The target is a DUF4258 domain-containing protein from Chloroflexota, possibly one domain of the full protein.

Target sequence: MSANLVITDHARQRMARRNVSKQQLSFILEHGEETHCAGARLVHLRRKDIPEPLRRVDKFARLEGVTVVLSSDSPTVMTVWRNRRHGLRRIRDKPRYSC

Starting nanobody, numbered sequentially along the chain: QVQLVESGGGSVQAGGSLRLSCAASGYGTYPLAMGWFRQAPGKEREGVAALKLITEDTYYADSVKGRFTVSLDNAKNTVYLQMNSLKPEDTALYYCAARRSASIGLLDPDYYAYWGQGTQVTVSA

Modelled complex:
Amino acid sequence: MSANLVITDHARQRMARRNVSKQQLSFILEHGEETHCAGARLVHLRRKDIPEPLRRVDKFARLEGVTVVLSSDSPTVMTVWRNRRHGLRRIRDKPRYSC
Amino acid sequence: QVQLVESGGGSVQAGGSLRLSCAASGYGTYPLAMGWFRQAPGKEREGVAALKLITEDTYYADSVKGRFTVSLDNAKNTVYLQMNSLKPEDTALYYCAARRSASIGLLDPDYYAYWGQGTQVTVSA
């Protein structure tokens, strides 16, 4: 199985709507916390996951609360989601990602 | 665990070309950057070229700029090193390496967690 990331067309559209660049996606995947839910791997960026010097840089500070949704069985980015207050709980409540 | 397999090494006369390939595989782990490193007898391992996998930004050692090109084939999940205008001093064991970070030190071997076994490149005068 290939280890290289693939970004779906749906994920690209969601990134565009949420103003998440490829550089920012890479940042979230590098620093975010991974959680496994039924059928998905979720990488969620908390404020504490952002290195302190970068917390004051708008490009990175505004990524707090962004979640990258990966397929559980391949390195495929399926979508991105932004919800700072209800991050993993909101994702757990969606029918498709029940934990 | 990322597993890396290099291919494409061999012998060539100075001025010639070779293309190295590196295939990354593994379940559950995805690298954010990949690089090529080399080690000649009696010398330390040094960075040659590297690529950030999501942005495709590239980085080169000064000694290879203009001669070597690193690239990504997304369809085949393979990173290539195209080596043109080869010189005897390019003779080395070439390694593919991968890492889970991409911010700094793209040519620094200490930032790379996963390594291939290497492929020999020999350039005769």

All structures here are predictions, and effects on binding are computed from them rather than measured.

The first variant, Thr58Ala + Ser103Gly, makes the modelled interaction stronger. The binder's CDR2 position 58 has no steady target contact with either side chain. In CDR3, Ser103 hydrogen-bonds to target Glu30, which glycine only grazes. The contacts therefore do not explain the gain, but both mutations go forward in the new incumbent.

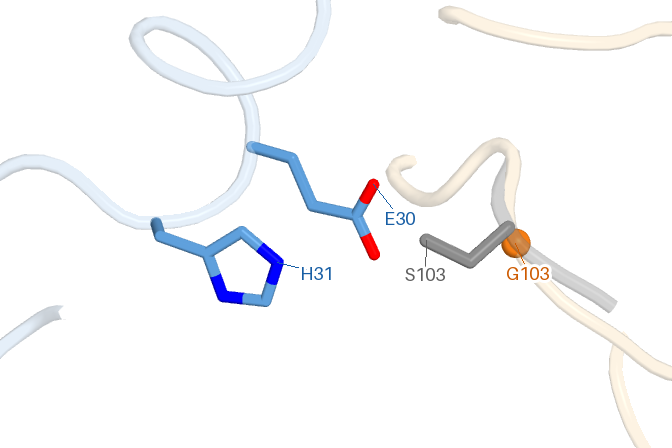
Ser103Gly beside target Glu30 and His31, with the old side chain in gray, the new in orange and target residues in blue. Dashes in these pictures mark polar contacts in a single prediction; only those that persist from model to model count as bonds in the text.

With Thr29Val + Tyr30Trp + Ala102Ser, predicted binding is much weaker. In CDR1, Tyr30 rests against a hydrophobic patch formed by target Leu5, Leu29 and Leu70. Tryptophan keeps these contacts and also reaches target Glu34, Arg41 and Val43. Val29 stays peripheral, while Ser102 adds a hydrogen bond to target Ser26. More contact need not mean a better fit: the larger ring may sit awkwardly near those charged residues.

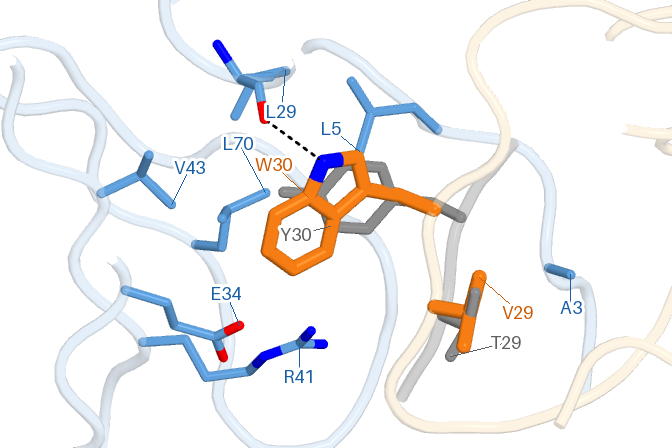
Tyr30Trp and Thr29Val with target Ala3, Leu5, Leu29, Glu34, Arg41, Val43 and Leu70.

Gly26Leu + Tyr30Met + Ile54Gln sends computed binding sharply down, and the complex cannot be placed reliably. In the incumbent, Gly26 makes a backbone hydrogen bond with target Met1, and CDR2's Ile54 nestles against target Leu5, Lys22, Leu25 and Ser26. Putting a polar amide on that largely nonpolar surface while removing the ring at binder position 30 plausibly undermines two anchors at once.

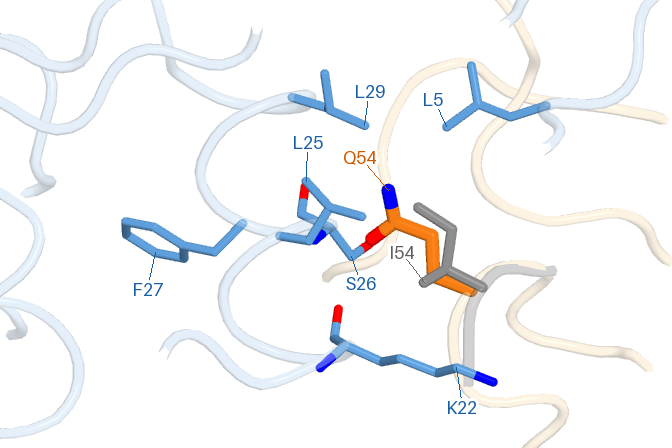
Ile54Gln near target Leu5, Lys22, Leu25 and Ser26, with the variant overlaid on the earlier design's pose.

For Tyr27Phe + Thr29Ala + Leu53Ile + Ile54Lys, the modelled interaction gets far weaker, leaving no trustworthy binding arrangement. The incumbent's Tyr27, Thr29 and Leu53 make little or no target contact. That points suspicion at Lys54, which would put a positive charge among the target's leucines and near its Lys22.

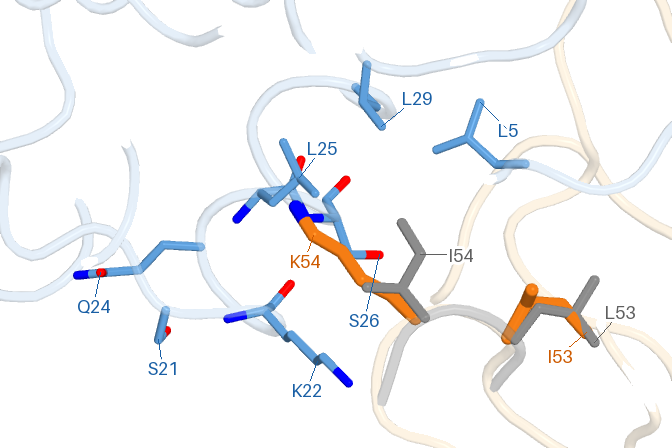
Ile54Lys and Leu53Ile near target Leu5, Lys22, Leu25 and Leu29, superimposed on the earlier design's pose.

Tyr27Glu + Thr29Ser + Ala102Tyr also gives much weaker predicted binding. Tyr102 retains alanine's backbone hydrogen bond to target Glu30, and both leans on and hydrogen-bonds to target Ser26. Glu27 makes no steady contact, and Ser29 only faint ones. The backbone bond to target Asn4 passes from framework Lys76 to Asn77. These contacts offer no clear cause for so large a loss.

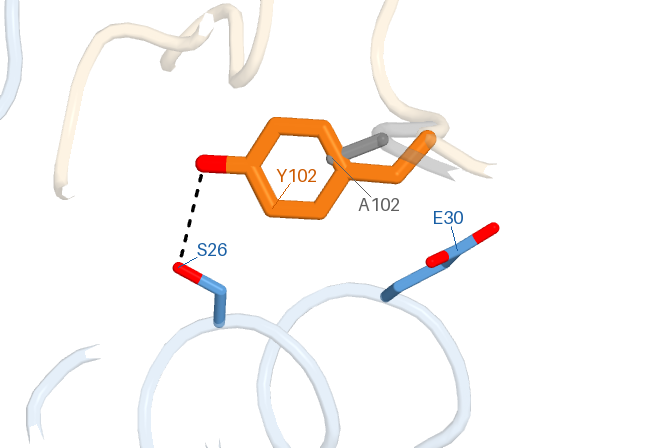
Ala102Tyr alongside target Ser26 and Glu30.

Computed binding drops steeply with Gly26Leu + Leu32Ile + Ser101Arg, and the docking becomes uncertain. The incumbent's Leu32, in CDR1, lies against target Leu29 and Glu30, and its Ser101 also meets that glutamate. Arginine might seem a natural partner for an acid, but its bulk, or isoleucine's branch near the backbone, could disturb this shared site.

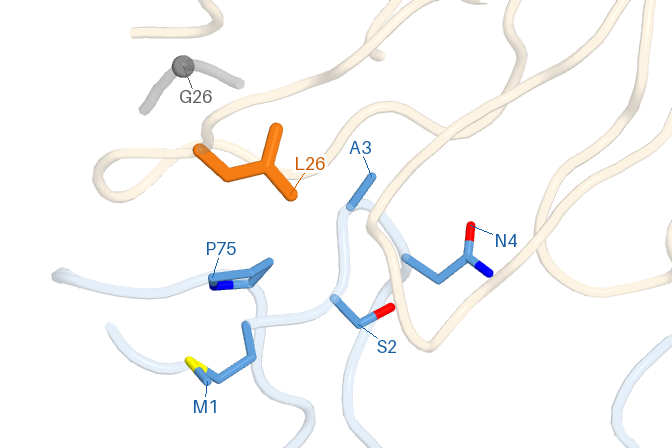
Gly26Leu with target Met1, Ser2, Ala3, Asn4 and Pro75.

Thr29Val + Pro31Leu + Ser101Gly + Ala102Asp weakens the modelled interaction. Leu31 keeps proline's contact with target Ala3 and adds a backbone hydrogen bond to it, as the amide hydrogen that proline lacks would allow. Val29 remains marginal, and Gly101 nearly loses touch with target Glu30. Asp102 hydrogen-bonds to target Ser26 but brings its negative charge close to Glu30, a repulsion that may outweigh the new bonds.

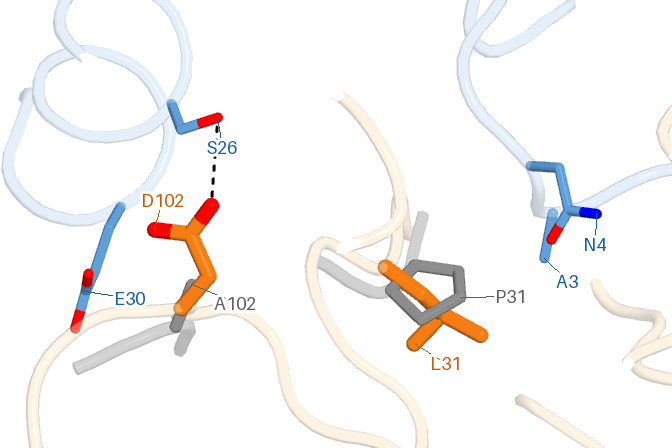
Ala102Asp and Pro31Leu with target Ala3, Asn4, Ser26 and Glu30.

Under Gly26Tyr + Tyr27Gly + Ile54Ser, predicted binding is far weaker and no dependable complex emerges. Serine is probably too small and polar to cover target Leu5 and Leu25 as Ile54 does. Moving the glycine along CDR1 could also reshape the loop beside target Met1.

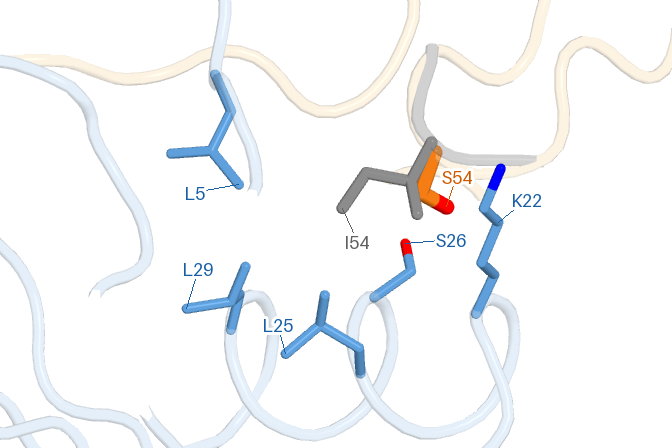
Ile54Ser among target Leu5, Lys22, Leu25, Ser26 and Leu29, shown on the earlier design's pose.

Tyr27Phe + Met34Asn brings a large fall in computed binding. Phe27 gains contacts with target Met1 and Asp73, while Asn34 loses methionine's light touch on target Asn4, and Lys76 loses its backbone bond there. Since the binder's Met34 occupies a position that usually faces a nanobody's core, a polar replacement may unsettle the support for CDR1.

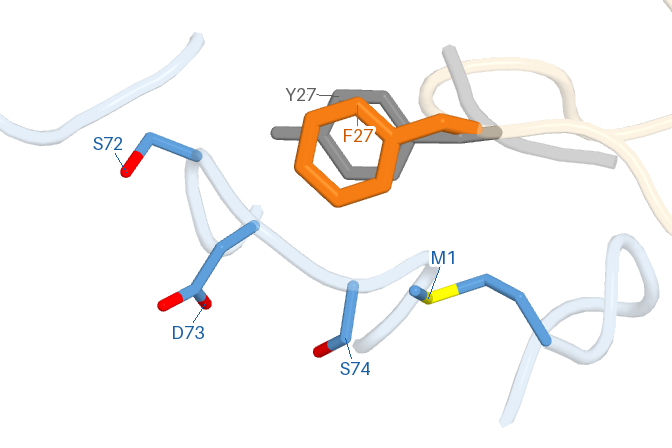
Tyr27Phe with target Met1, Ser72, Asp73 and Ser74.

With Gly26Tyr + Pro31Leu + Ile54Leu + Gly103Ser, the modelled interaction gets stronger. Tyr26 gives up glycine's bond to target Met1, hydrogen-bonds to the backbone of target Ser2 and Asn4, and lies against Asn4 and Pro75. Leu31's backbone bonds to target Asn4. Framework Asn74 and Asn77 gain bonds to this N-terminal stretch as Ala24 and Lys76 lose theirs.

Leu54 preserves the contacts with target Leu5, Leu25 and Ser26, though not Lys22. The restored Ser103 bonds to target Glu30 through both side chain and backbone, and Tyr30 gains a bond to the backbone of target Leu29. The reorganized hydrogen bonding may explain the gain, though no single mutation can be credited. All four enter the incumbent.

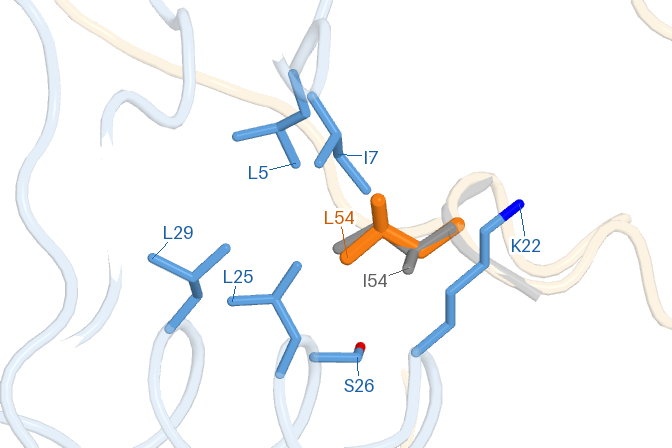
Ile54Leu among target Leu5, Ile7, Lys22, Leu25, Ser26 and Leu29.

Predicted binding becomes much weaker with Tyr26Lys + Leu32His + Ser101Asp, whose position on the target is unresolved. Histidine would bring a polar ring to target Leu29, and aspartate would set one acid against another at target Glu30. The mutations also remove the tyrosine lying against target Asn4, so several causes are possible.

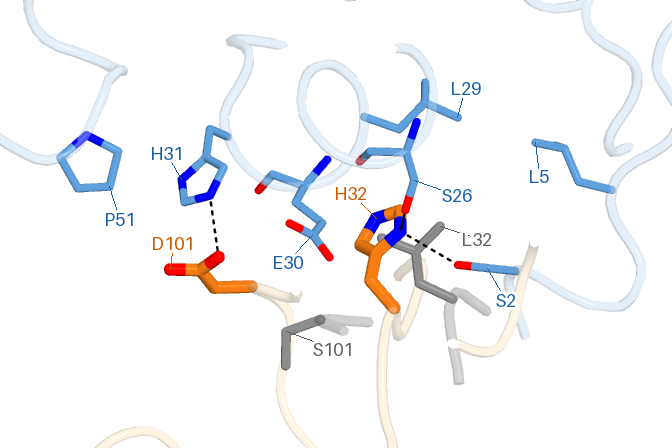
Leu32His and Ser101Asp with target residues including Ser26, Leu29, Glu30 and His31.

Leu31Asn + Leu32Phe + Leu53Trp + Ser103Thr greatly weakens the modelled interaction, again without a reliable placement. Phenylalanine may be too bulky for Leu32's seat on target Leu29 and Glu30, and tryptophan could crowd CDR2. Threonine keeps the hydroxyl that Ser103 offers target Glu30, but cannot be judged separately here.

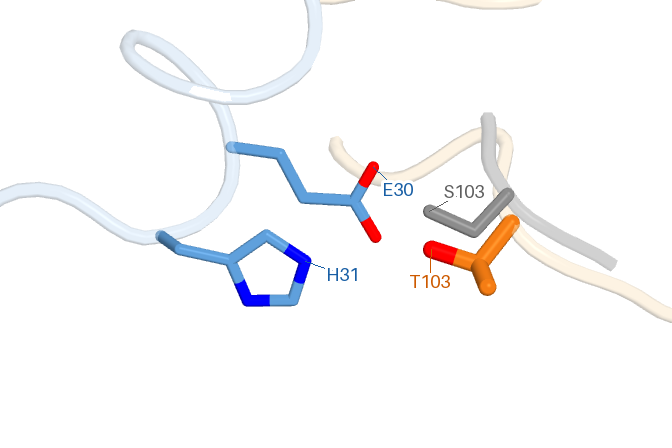
Ser103Thr next to target Glu30 and His31, with the variant laid over the earlier design's pose.

Computed binding goes up with Tyr26Leu + Tyr111Lys + Ala113Lys, which becomes the incumbent. Leu26 still rests against target Asn4 but lacks tyrosine's hydrogen bonds and its reach to target Pro75. CDR3 positions 111 and 113 have no steady target contact before or after, so the contacts leave the gain unexplained. Leucine is evidently acceptable at binder position 26 in this setting, and its earlier losses may reflect the accompanying residues.

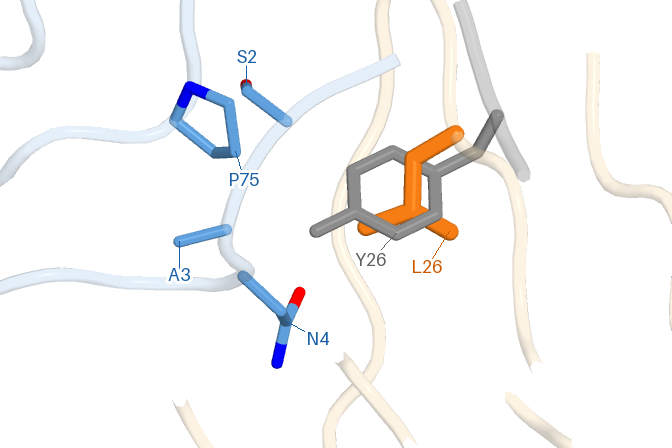
Tyr26Leu with target Ser2, Ala3, Asn4 and Pro75.

For Leu31Gln + Leu32Val, predicted binding is far weaker and the model finds no convincing arrangement. Glutamine could in principle keep Leu31's backbone bond to target Asn4, whereas the shorter valine may fail to reach target Leu29 and Glu30. Every variant that replaces Leu32 has fared badly, although none changes it alone.

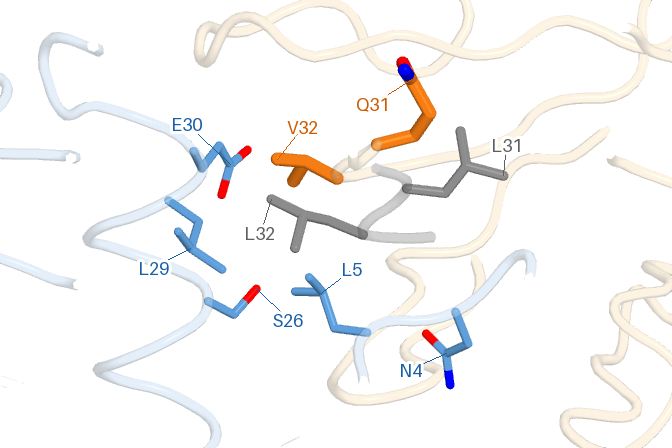
Leu32Val and Leu31Gln with target Asn4, Leu5, Ser26, Leu29 and Glu30.

Leu26Met + Tyr30Trp + Arg100Gln + Ala102Tyr lowers computed binding substantially. Met26 leaves target Asn4 and only brushes Met1 and Ala3. Trp30 again spreads toward target Glu34, Arg41 and Val43, but lacks tyrosine's bond to the Leu29 backbone. Gln100 removes a positive charge near target Glu30 and Glu34. Tyr102 reaches target Gln23 and Ser26, while Ser103 loses its backbone bond to Glu30. The larger rings may be gaining contacts at the expense of better-placed hydrogen bonds.

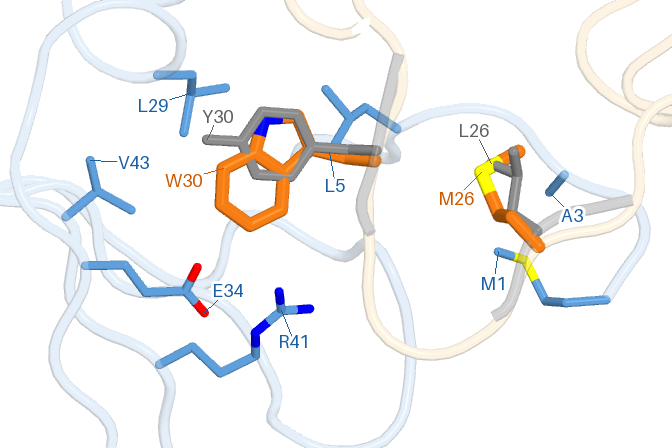
Tyr30Trp and Leu26Met with target Met1, Ala3, Leu5, Leu29, Glu34, Arg41 and Val43.

The modelled interaction gets weaker with Leu26Gly + Leu54Ile + Glu56Arg. Ile54 regains contact with target Lys22, and Arg56, like the glutamate before it, makes no steady contact. Gly26 loses leucine's hold on target Asn4, Leu31's backbone bond shifts from Asn4 to Ala3, and Asn77 loses its bond to target Ser2. A less favorable seating of the target's N-terminus is a plausible cause.

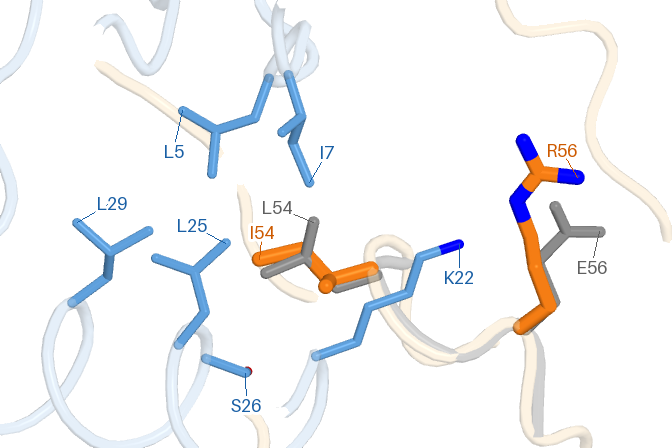
Leu54Ile and Glu56Arg near target Leu5, Lys22, Leu25, Ser26 and Leu29.

Leu26Gly + Gly28Arg + Leu31Glu + Leu32Pro leaves predicted binding much weaker and the complex ill-defined. Arg28 would place a positive charge near target Arg41, which glycine only skims. Proline would constrain CDR1 and remove the leucine that meets target Leu29, while the changes at binder positions 26 and 31 could loosen the hold on target Asn4.

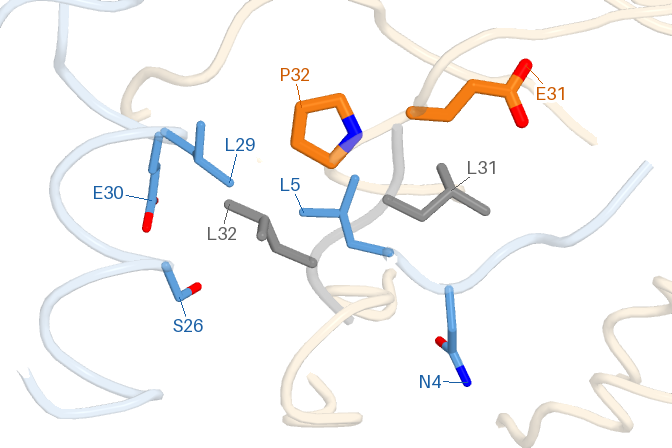
Leu32Pro and Leu31Glu with target Asn4, Leu5, Ser26, Leu29 and Glu30.

The best design overall is thus the Tyr26Leu + Tyr111Lys + Ala113Lys variant. Relative to the start it carries Gly26Leu + Pro31Leu + Ile54Leu + Thr58Ala + Tyr111Lys + Ala113Lys. Its interface is confidently modelled, and its predicted binding is far stronger.

Final sequence: QVQLVESGGGSVQAGGSLRLSCAASLYGTYLLAMGWFRQAPGKEREGVAALKLLTEDAYYADSVKGRFTVSLDNAKNTVYLQMNSLKPEDTALYYCAARRSASIGLLDPDKYKYWGQGTQVTVSA

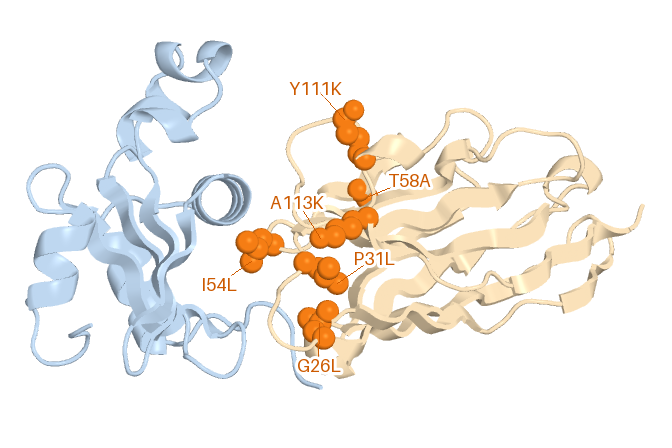
The whole final complex, with the target in pale blue, the binder in pale orange and side chains that differ from the start as orange spheres.

The predictions favor a binder that covers target Leu5, Leu25, Leu29 and Leu70 with well-fitted hydrophobic side chains: tyrosine at binder position 30, leucine at 32, and leucine or isoleucine at 54. Beside them, the binder's Thr55 meets target Lys22 and Gln23. At target Glu30, they favor small, uncharged residues, namely Ser101, Ala102 and Ser103, with the latter two supplying hydrogen bonds; glycine is also tolerated at 103. The target's N-terminus is held by hydrogen bonds from Leu31 and framework Asn77, with leucine or tyrosine at binder position 26 resting against target Asn4.

Because mutations always come in groups, the warnings are inferences. In the binder, the predictions argue against tryptophan at 30, replacing Leu32, polar or charged residues at 54, larger side chains at 102, and acids close to target Glu30. Extra contacts alone are a poor guide to predicted binding at this site.